The target is an Hpt domain-containing protein from Sphingobacteriaceae.

Target sequence: MINPAKSKEDLDLSYLKEMSGDSAEFMIEMLDTLVEQIPVYLEDLQKAVDAKDWKAASEFAHKVKPTFYYVGREDIRDYVQLIERNAKEGIDVHNIPKVLAEIKEELKIILQQVGKSKAELQKQL

Starting minibinder sequence: PPPTLEQAEERVERARRRIRSMERNIRGLRELRDEVRAVAEAGEDPGEVPKHDGMLPDEAEPSLEWMGQMHPRFLRRLAEAEEELRRARLRAA

Predicted starting complex, target first:
């Protein structure tokens, strides 16, 4: 389930802080990479779902799944895992387009939250 | 203005510490991936390997792929800091 409280608070970037050695510059670089890559993976996932190519859908879901963990959105990560599993197993595939649409709507909020976090990190440079 | 020698030295040292931190994370991800593989090879269910600080066990492999993209970027930042230090040393000579 998407957690509405997560949509309203700042991202928990503790994982990225650990990876970056708590460097604002490196965190900005990692966030920029995620902002670039997540929409591309989700668009590739959408194309696979539209084509009913469940093998490709599972593979794209698998690749994007940890990126939501990196930005502190395990609730979204779990939804991506639902898509990955159901596409791989051929279970409940008629529901995948709805779940993906919900993830894509939440991504808009996540991208705004990333922008806010980047602005705060820029002040530390 | 270009950094002083002391500032350039400090920037290199900070970049090196950050590289070490990322490399420590990569080693941890490799250990998790290897644990998942060993459990599977023993005939046990890899899905029963516990989450690692909230990371799902099967996320280790795509996380290593992502780190493979990020690590060269961090190395490039270190190389830039090292070149800046070289220039600062020439200015101070």
């Amino acid at each position: 389930m998407i957690n509405p409280a997560k949509s309203k608070e700042d991202l928990d970037l503790s994982y990225l802080k650990e990876m970056s050695g708590d460097s604002a510059e490196f965190m900005i670089e990692m966030l920029d990479t995620l902002v670039e890559q997540i929409p591309v993976y989700l668009e590739d996932l959408q194309k696979a779902v539209d084509a009913k190519d469940w093998k490709a859908a599972s593979e794209f879901a698998h690749k994007v799944k940890p990126t939501f963990y990196y930005v502190g959105r395990e609730d979204i990560r779990d939804y991506v895992q639902l898509i990955e599993r159901n596409a791989k197993e051929g279970i409940d595939v008629h529901n995948i387009p709805k779940v993906l649409a919900e993830i894509k709507e939440e991504l808009k909020i996540i991208l705004q939250q990333v922008g806010k976090s980047k602005a705060e990190l820029q002040k530390q440079l | 203005p270009p950094p002083t020698l002391e500032q350039a030295e400090e920037r290199v040292e900070r970049a090196r510490r950050r590289i070490r931190s990322m490399e420590r994370n990569i080693r941890g991800l490799r250990e998790l991936r290897d644990e998942v593989r060993a459990v599977a090879e023993a005939g046990e269910d890899p899905g029963e390997v516990p989450k690692h600080d909230g990371m799902l066990p099967d996320e280790a492999e795509p996380s290593l792929e992502w780190m493979g993209q990020m690590h060269p970027r961090f190395l490039r930042r270190l190389a830039e800091a090292e070149e800046e230090l070289r220039r600062a040393r020439l200015r101070a000579a």

Every structure and change in binding described here is predicted rather than measured.

## Trial 1: Q69H

Q69, on the binder's second helix, hydrogen-bonds to target Q37. What does Q69H do?

Result: Predicted affinity is lower. Histidine makes no steady target contact, probably because its ring cannot reproduce the reach of glutamine's amide. The start remains the running best.

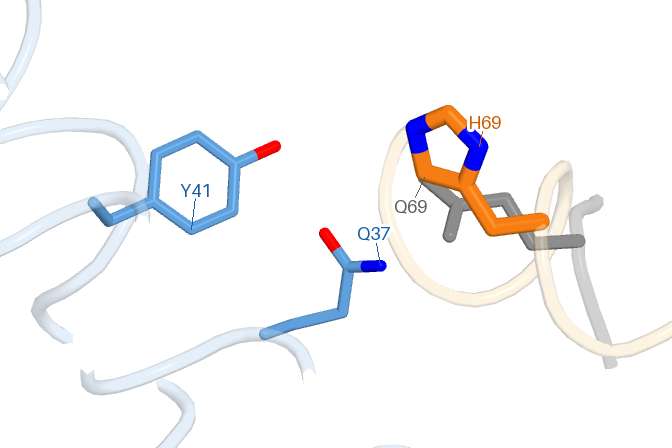
Q69H beside target Q37 and Y41, with the old side chain gray, the new one orange and target residues blue. Only one of the repeated predictions is pictured each time, with dashes for its possible hydrogen bonds; only those that persist from model to model count as bonds in the text.

## Trial 2: L56K

In the binder's loop, L56 rests against target K65 and R77. How does L56K fare?

Result: The variant is a poorer predicted binder. Lysine gains a salt bridge to target D78 and a hydrogen bond to Q81, but leaves K65 and brings positive charge close to R77. Those gains apparently cannot replace leucine's nonpolar packing.

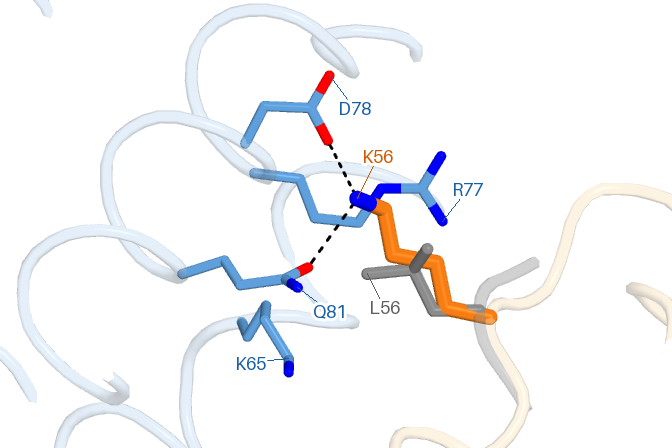
L56K with target K65, R77, D78 and Q81.

## Trial 3: L56E

What if the same leucine, lying against target K65 and R77, takes a negative charge through L56E?

Result: Predicted affinity is far lower. Glutamate only grazes target R77, and binder G54 loses its backbone hydrogen bond to that arginine. With both charges disfavored, the site seems to prefer a hydrophobic partner for the target's long side chains. L56 stays.

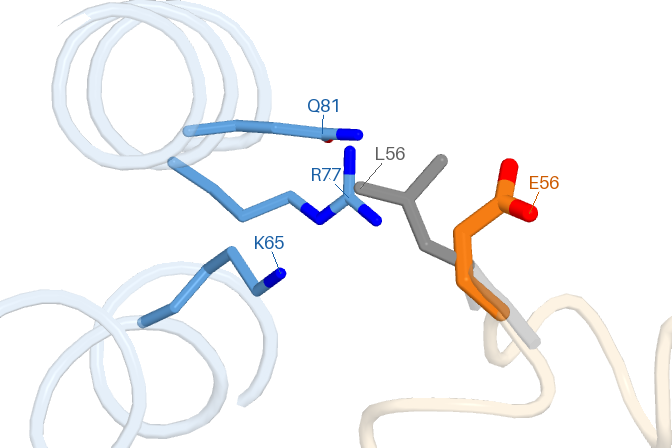
L56E with target K65, R77 and Q81.

## Trial 4: L29K

L29, on the binder's first helix, just brushes target Y15. What follows from L29K?

Result: The mutation is predicted to be deleterious and is dropped. Lysine hydrogen-bonds to Y15, but binder M55 loses its packing against that ring. The new bond may displace a more useful contact.

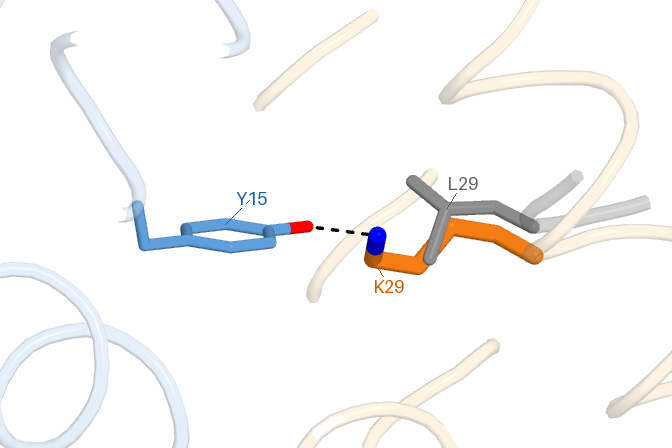
L29K beside target Y15.

## Trial 5: P62A

P62, in the binder's second helix, sits against target H62 and P66. How does the design respond to P62A?

Result: It is expected to be a much weaker binder, so proline stays. Alanine keeps only the P66 contact, and binder D58 also stops packing against target H62. Proline's ring probably supplies both contact surface and local rigidity.

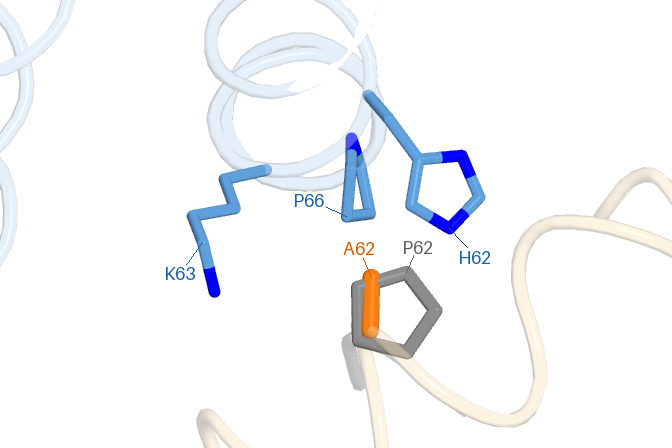
P62A with target H62, K63 and P66.

## Trial 6: W66S

On the binder's second helix, W66 lies among target M19, M30, L34 and Y70 and hydrogen-bonds to Q37. What happens with W66S?

Result: The variant is inferior by the score. Serine keeps the bond to Q37 but none of the packing, which suggests that this hydrophobic pocket needs filling. The start is still the running best.

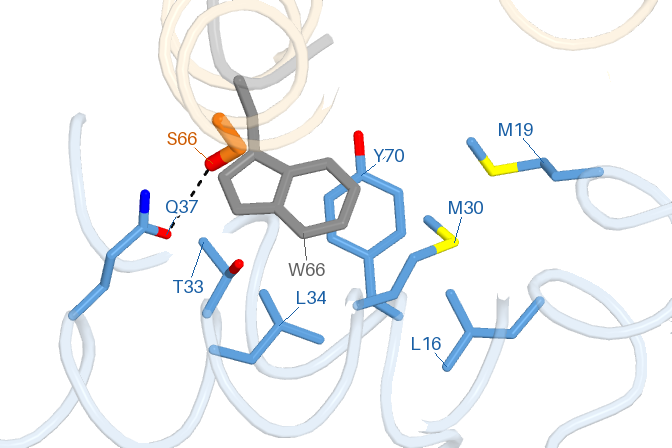
W66S with target M19, M30, L34, Q37 and Y70.

## Trial 7: M55L

M55, in the binder's loop, leans on target Y15 and Y69. Where does M55L leave the design?

Result: It is a better predicted binder and becomes the running best. Leucine touches the same tyrosines, so the contacts alone do not explain the gain. Its less flexible side chain may cost less to hold in place.

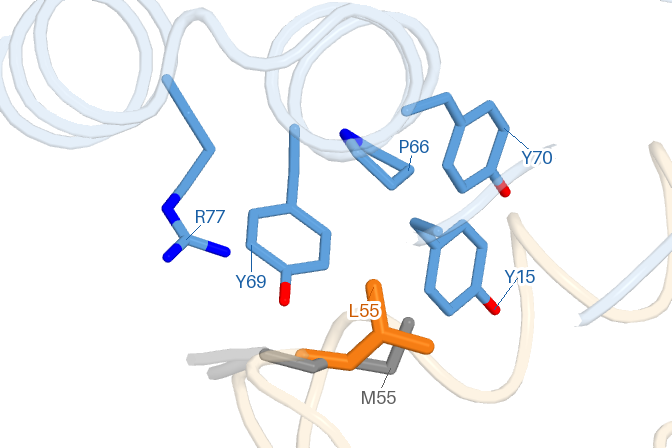
M55L with target Y15, Y69 and Y70.

## Trial 8: R73H

R73, on the binder's second helix, forms a salt bridge with target E29. What is the effect of R73H?

Result: Predicted affinity is lower than for the running best, and arginine stays. Histidine scarcely reaches E29. The bridge is gone, though the cost could instead come from how the ring suits this helical site.

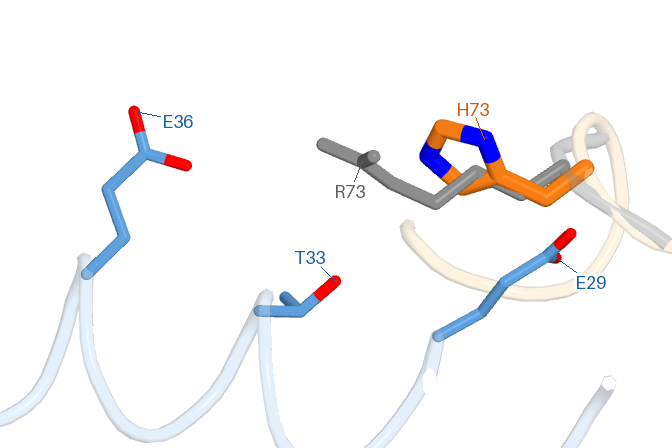
R73H with target E29, T33 and E36.

## Trial 9: R77M

A turn further along, binder R77 lies against target E25 and F26 and forms salt bridges with E25 and E29. What does R77M bring?

Result: The mutation is predicted to be beneficial and joins M55L in the running best. Methionine packs against all three target residues. On the binder's first helix, R11 now pairs with target E25 and A15 meets target F26. Nonpolar packing around F26 seems worth more than the original bridges.

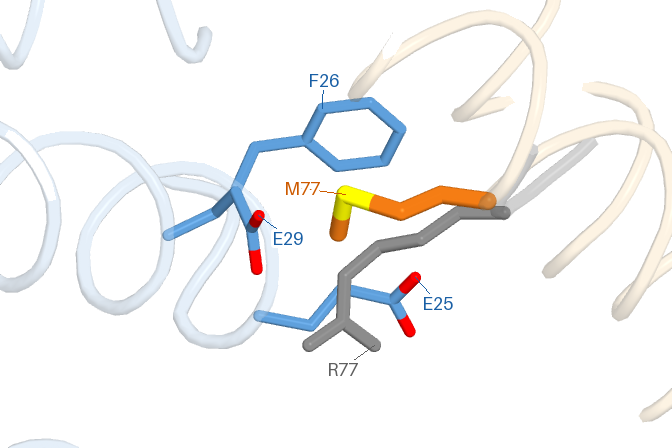
R77M with target E25, F26 and E29.

## Trial 10: M67N

M67, on the binder's second helix, contacts target M19. Does M67N matter?

Result: The change is predicted to be neutral and is not kept. Asparagine makes only glancing contact with M19, so this packing probably contributes little.

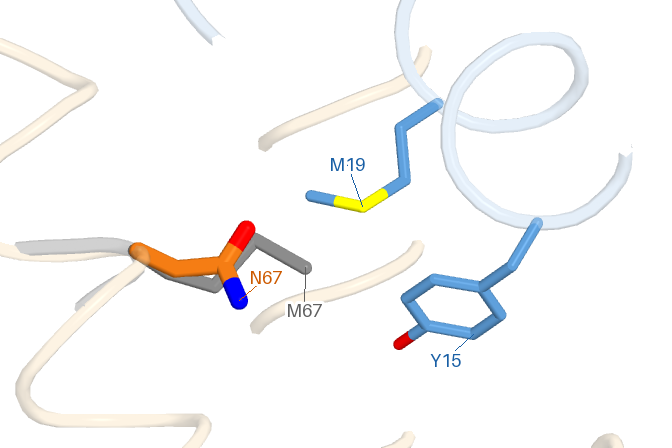
M67N with target Y15 and M19.

## Trial 11: D58G

Early in the second helix, binder D58 touches target H62, forms a salt bridge with K65 and sits near E84. How does D58G compare?

Result: Predicted affinity is about the same, and D58 stays. Glycine retains just a trace of contact with H62. Losing the attraction to K65 may be offset by removing the repulsion from E84.

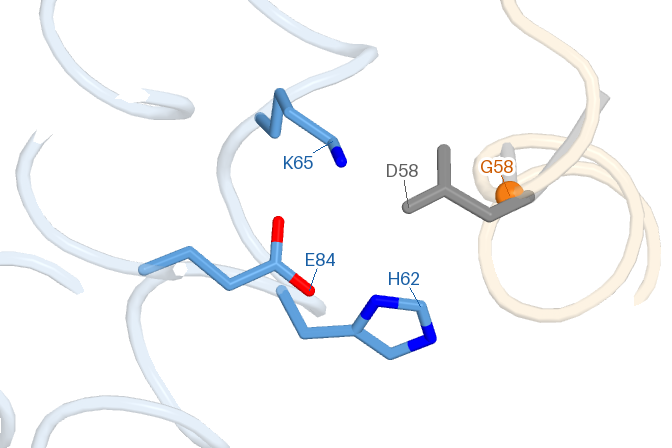
D58G with target H62, K65 and E84.

## Trial 12: M77A

Binder M77 now covers target E25, F26 and E29. What comes of M77A?

Result: This variant is expected to be a weaker binder, so methionine remains. Alanine has no lasting target contact, and binder A15 leaves target F26. Binder R14 and R18 replace R11 in pairing with target E25, but apparently cannot make up for the missing bulk.

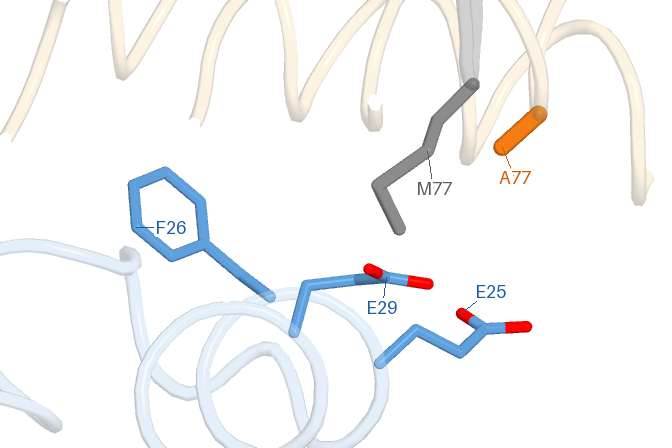
M77A with target E25, F26 and E29.

## Trial 13: R18A

In the running best, R18 on the first helix touches target S20, G21 and F26 and hydrogen-bonds to the S20 backbone. What comes of R18A?

Result: Predicted affinity is higher, and R18A is carried forward with M55L and R77M. Alanine still touches S20 and F26. Binder M22 gains packing and a backbone-to-backbone hydrogen bond with target M19, and binder R24 pairs with target E18, although binder R76 loses its bridge to target E29. The smaller side chain probably lets the helix settle closer.

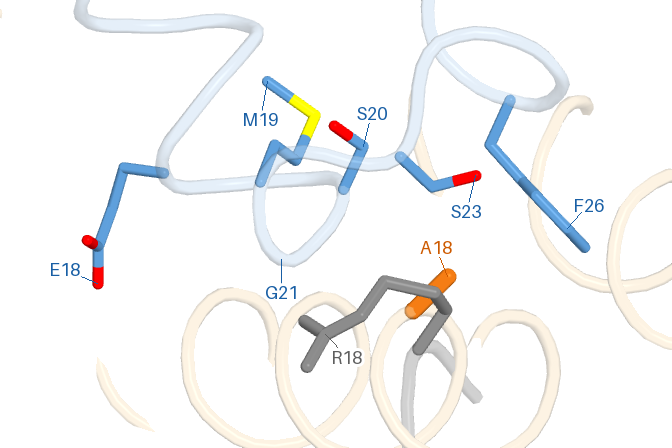
R18A with target E18, M19, S20, G21 and F26.

## Trial 14: W66V

Binder W66 still meets target M19, M30, L34 and Y70 and bonds to Q37. How does the nonpolar, branched side chain of W66V do?

Result: It is inferior to the running best by the score. Valine holds on to Y70 alone. Hydrophobic character without enough size appears insufficient, and valine's branching also tends to suit helices poorly.

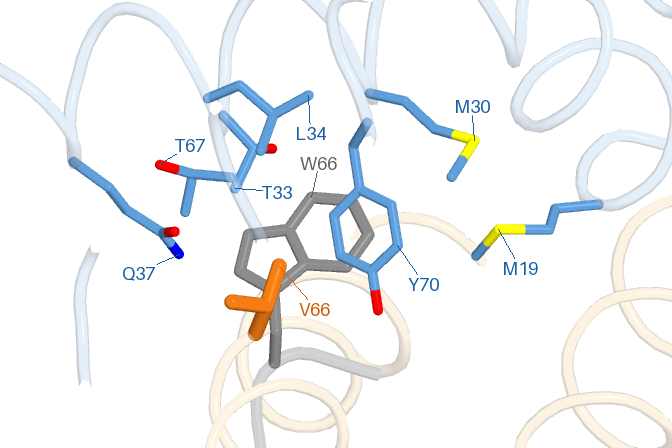
W66V with target M19, M30, L34, Q37 and Y70.

## Trial 15: R73Q

Binder R73 remains paired with target E29. What does R73Q do?

Result: The variant is level by the score and is not adopted. Glutamine, like histidine, hardly contacts E29. The salt bridge therefore looks dispensable, at least in this design, and histidine's penalty may reflect its shape or lower helix preference.

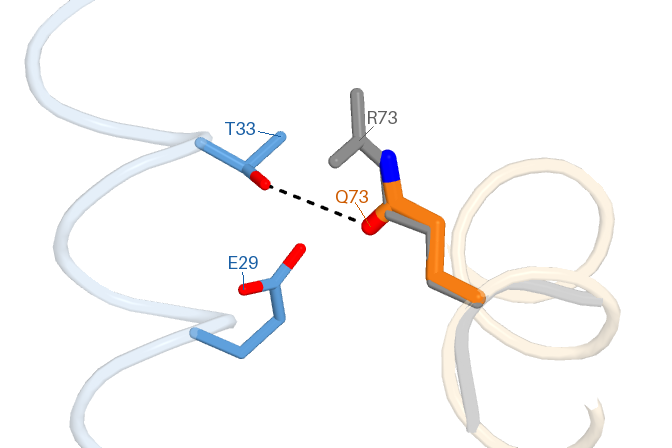
R73Q with target E29 and T33.

## Trial 16: R14K

R14, on the binder's first helix, skims target S23. What changes with R14K?

Result: Predicted affinity is essentially unchanged, and the running best stands. Lysine keeps the charge and the same faint contact, as would suit a peripheral position.

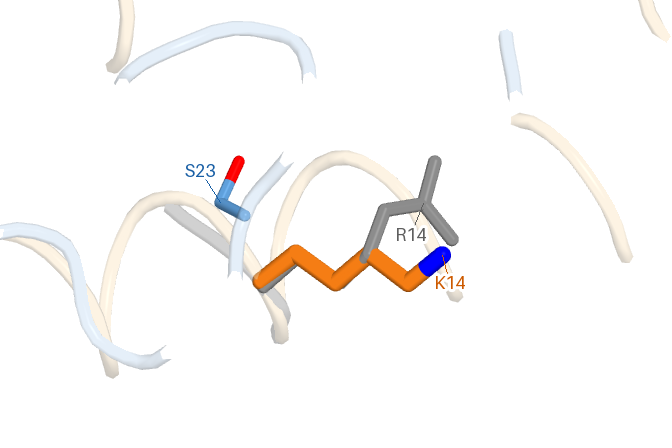
R14K beside target S23.

## Trial 17: W66Y

Given binder W66's packing with target M19, M30, L34 and Y70, and its bond to Q37, how does W66Y fare?

Result: The mutation is predicted to be neutral, and tryptophan is retained. Tyrosine lies against target M30, T33, L34 and Y70 and hydrogen-bonds to the M30 backbone. Unlike serine or valine, another large aromatic residue seems to fill the pocket adequately.

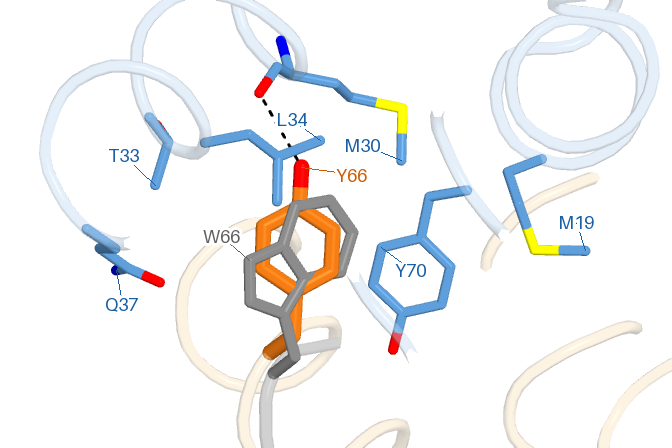
W66Y with target M19, M30, T33, L34, Q37 and Y70.

## What the target wants

The best design overall carries M55L, R77M and R18A, and is a far better predicted binder than the start, with a confidently modelled interface.

Final sequence: PPPTLEQAEERVERARRAIRSMERNIRGLRELRDEVRAVAEAGEDPGEVPKHDGLLPDEAEPSLEWMGQMHPRFLRMLAEAEEELRRARLRAA

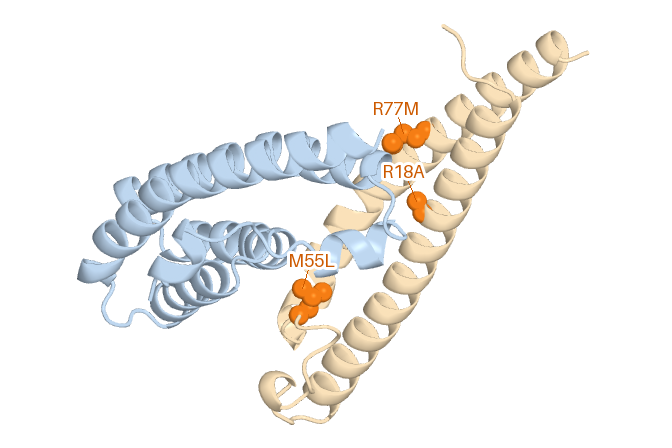
The final complex, with the target pale blue, the binder pale orange and the side chains from R18A, M55L and R77M as orange spheres.

The predictions favor an interface built on well-fitted nonpolar packing. On the binder's second helix, that means tryptophan or tyrosine at 66 for the pocket around target M30, L34 and Y70, proline at 62 against target H62 and P66, and methionine at 77 beside target F26. Glutamine at 69 adds a hydrogen bond to target Q37. In the loop, leucines are favored at 55, against target Y15 and Y69, and at 56, along target R77. On the first helix, a small residue at 18 appears to allow a closer approach.

Binder positions 14, 58 and 67 tolerate the mutations tried, and 73 accepts glutamine. The predictions argue against charge at 56, lysine at 29, histidine at 69 or 73, alanine at 62 or 77, and small side chains at 66. On this surface, a new hydrogen bond or salt bridge is not expected to pay if it costs good packing.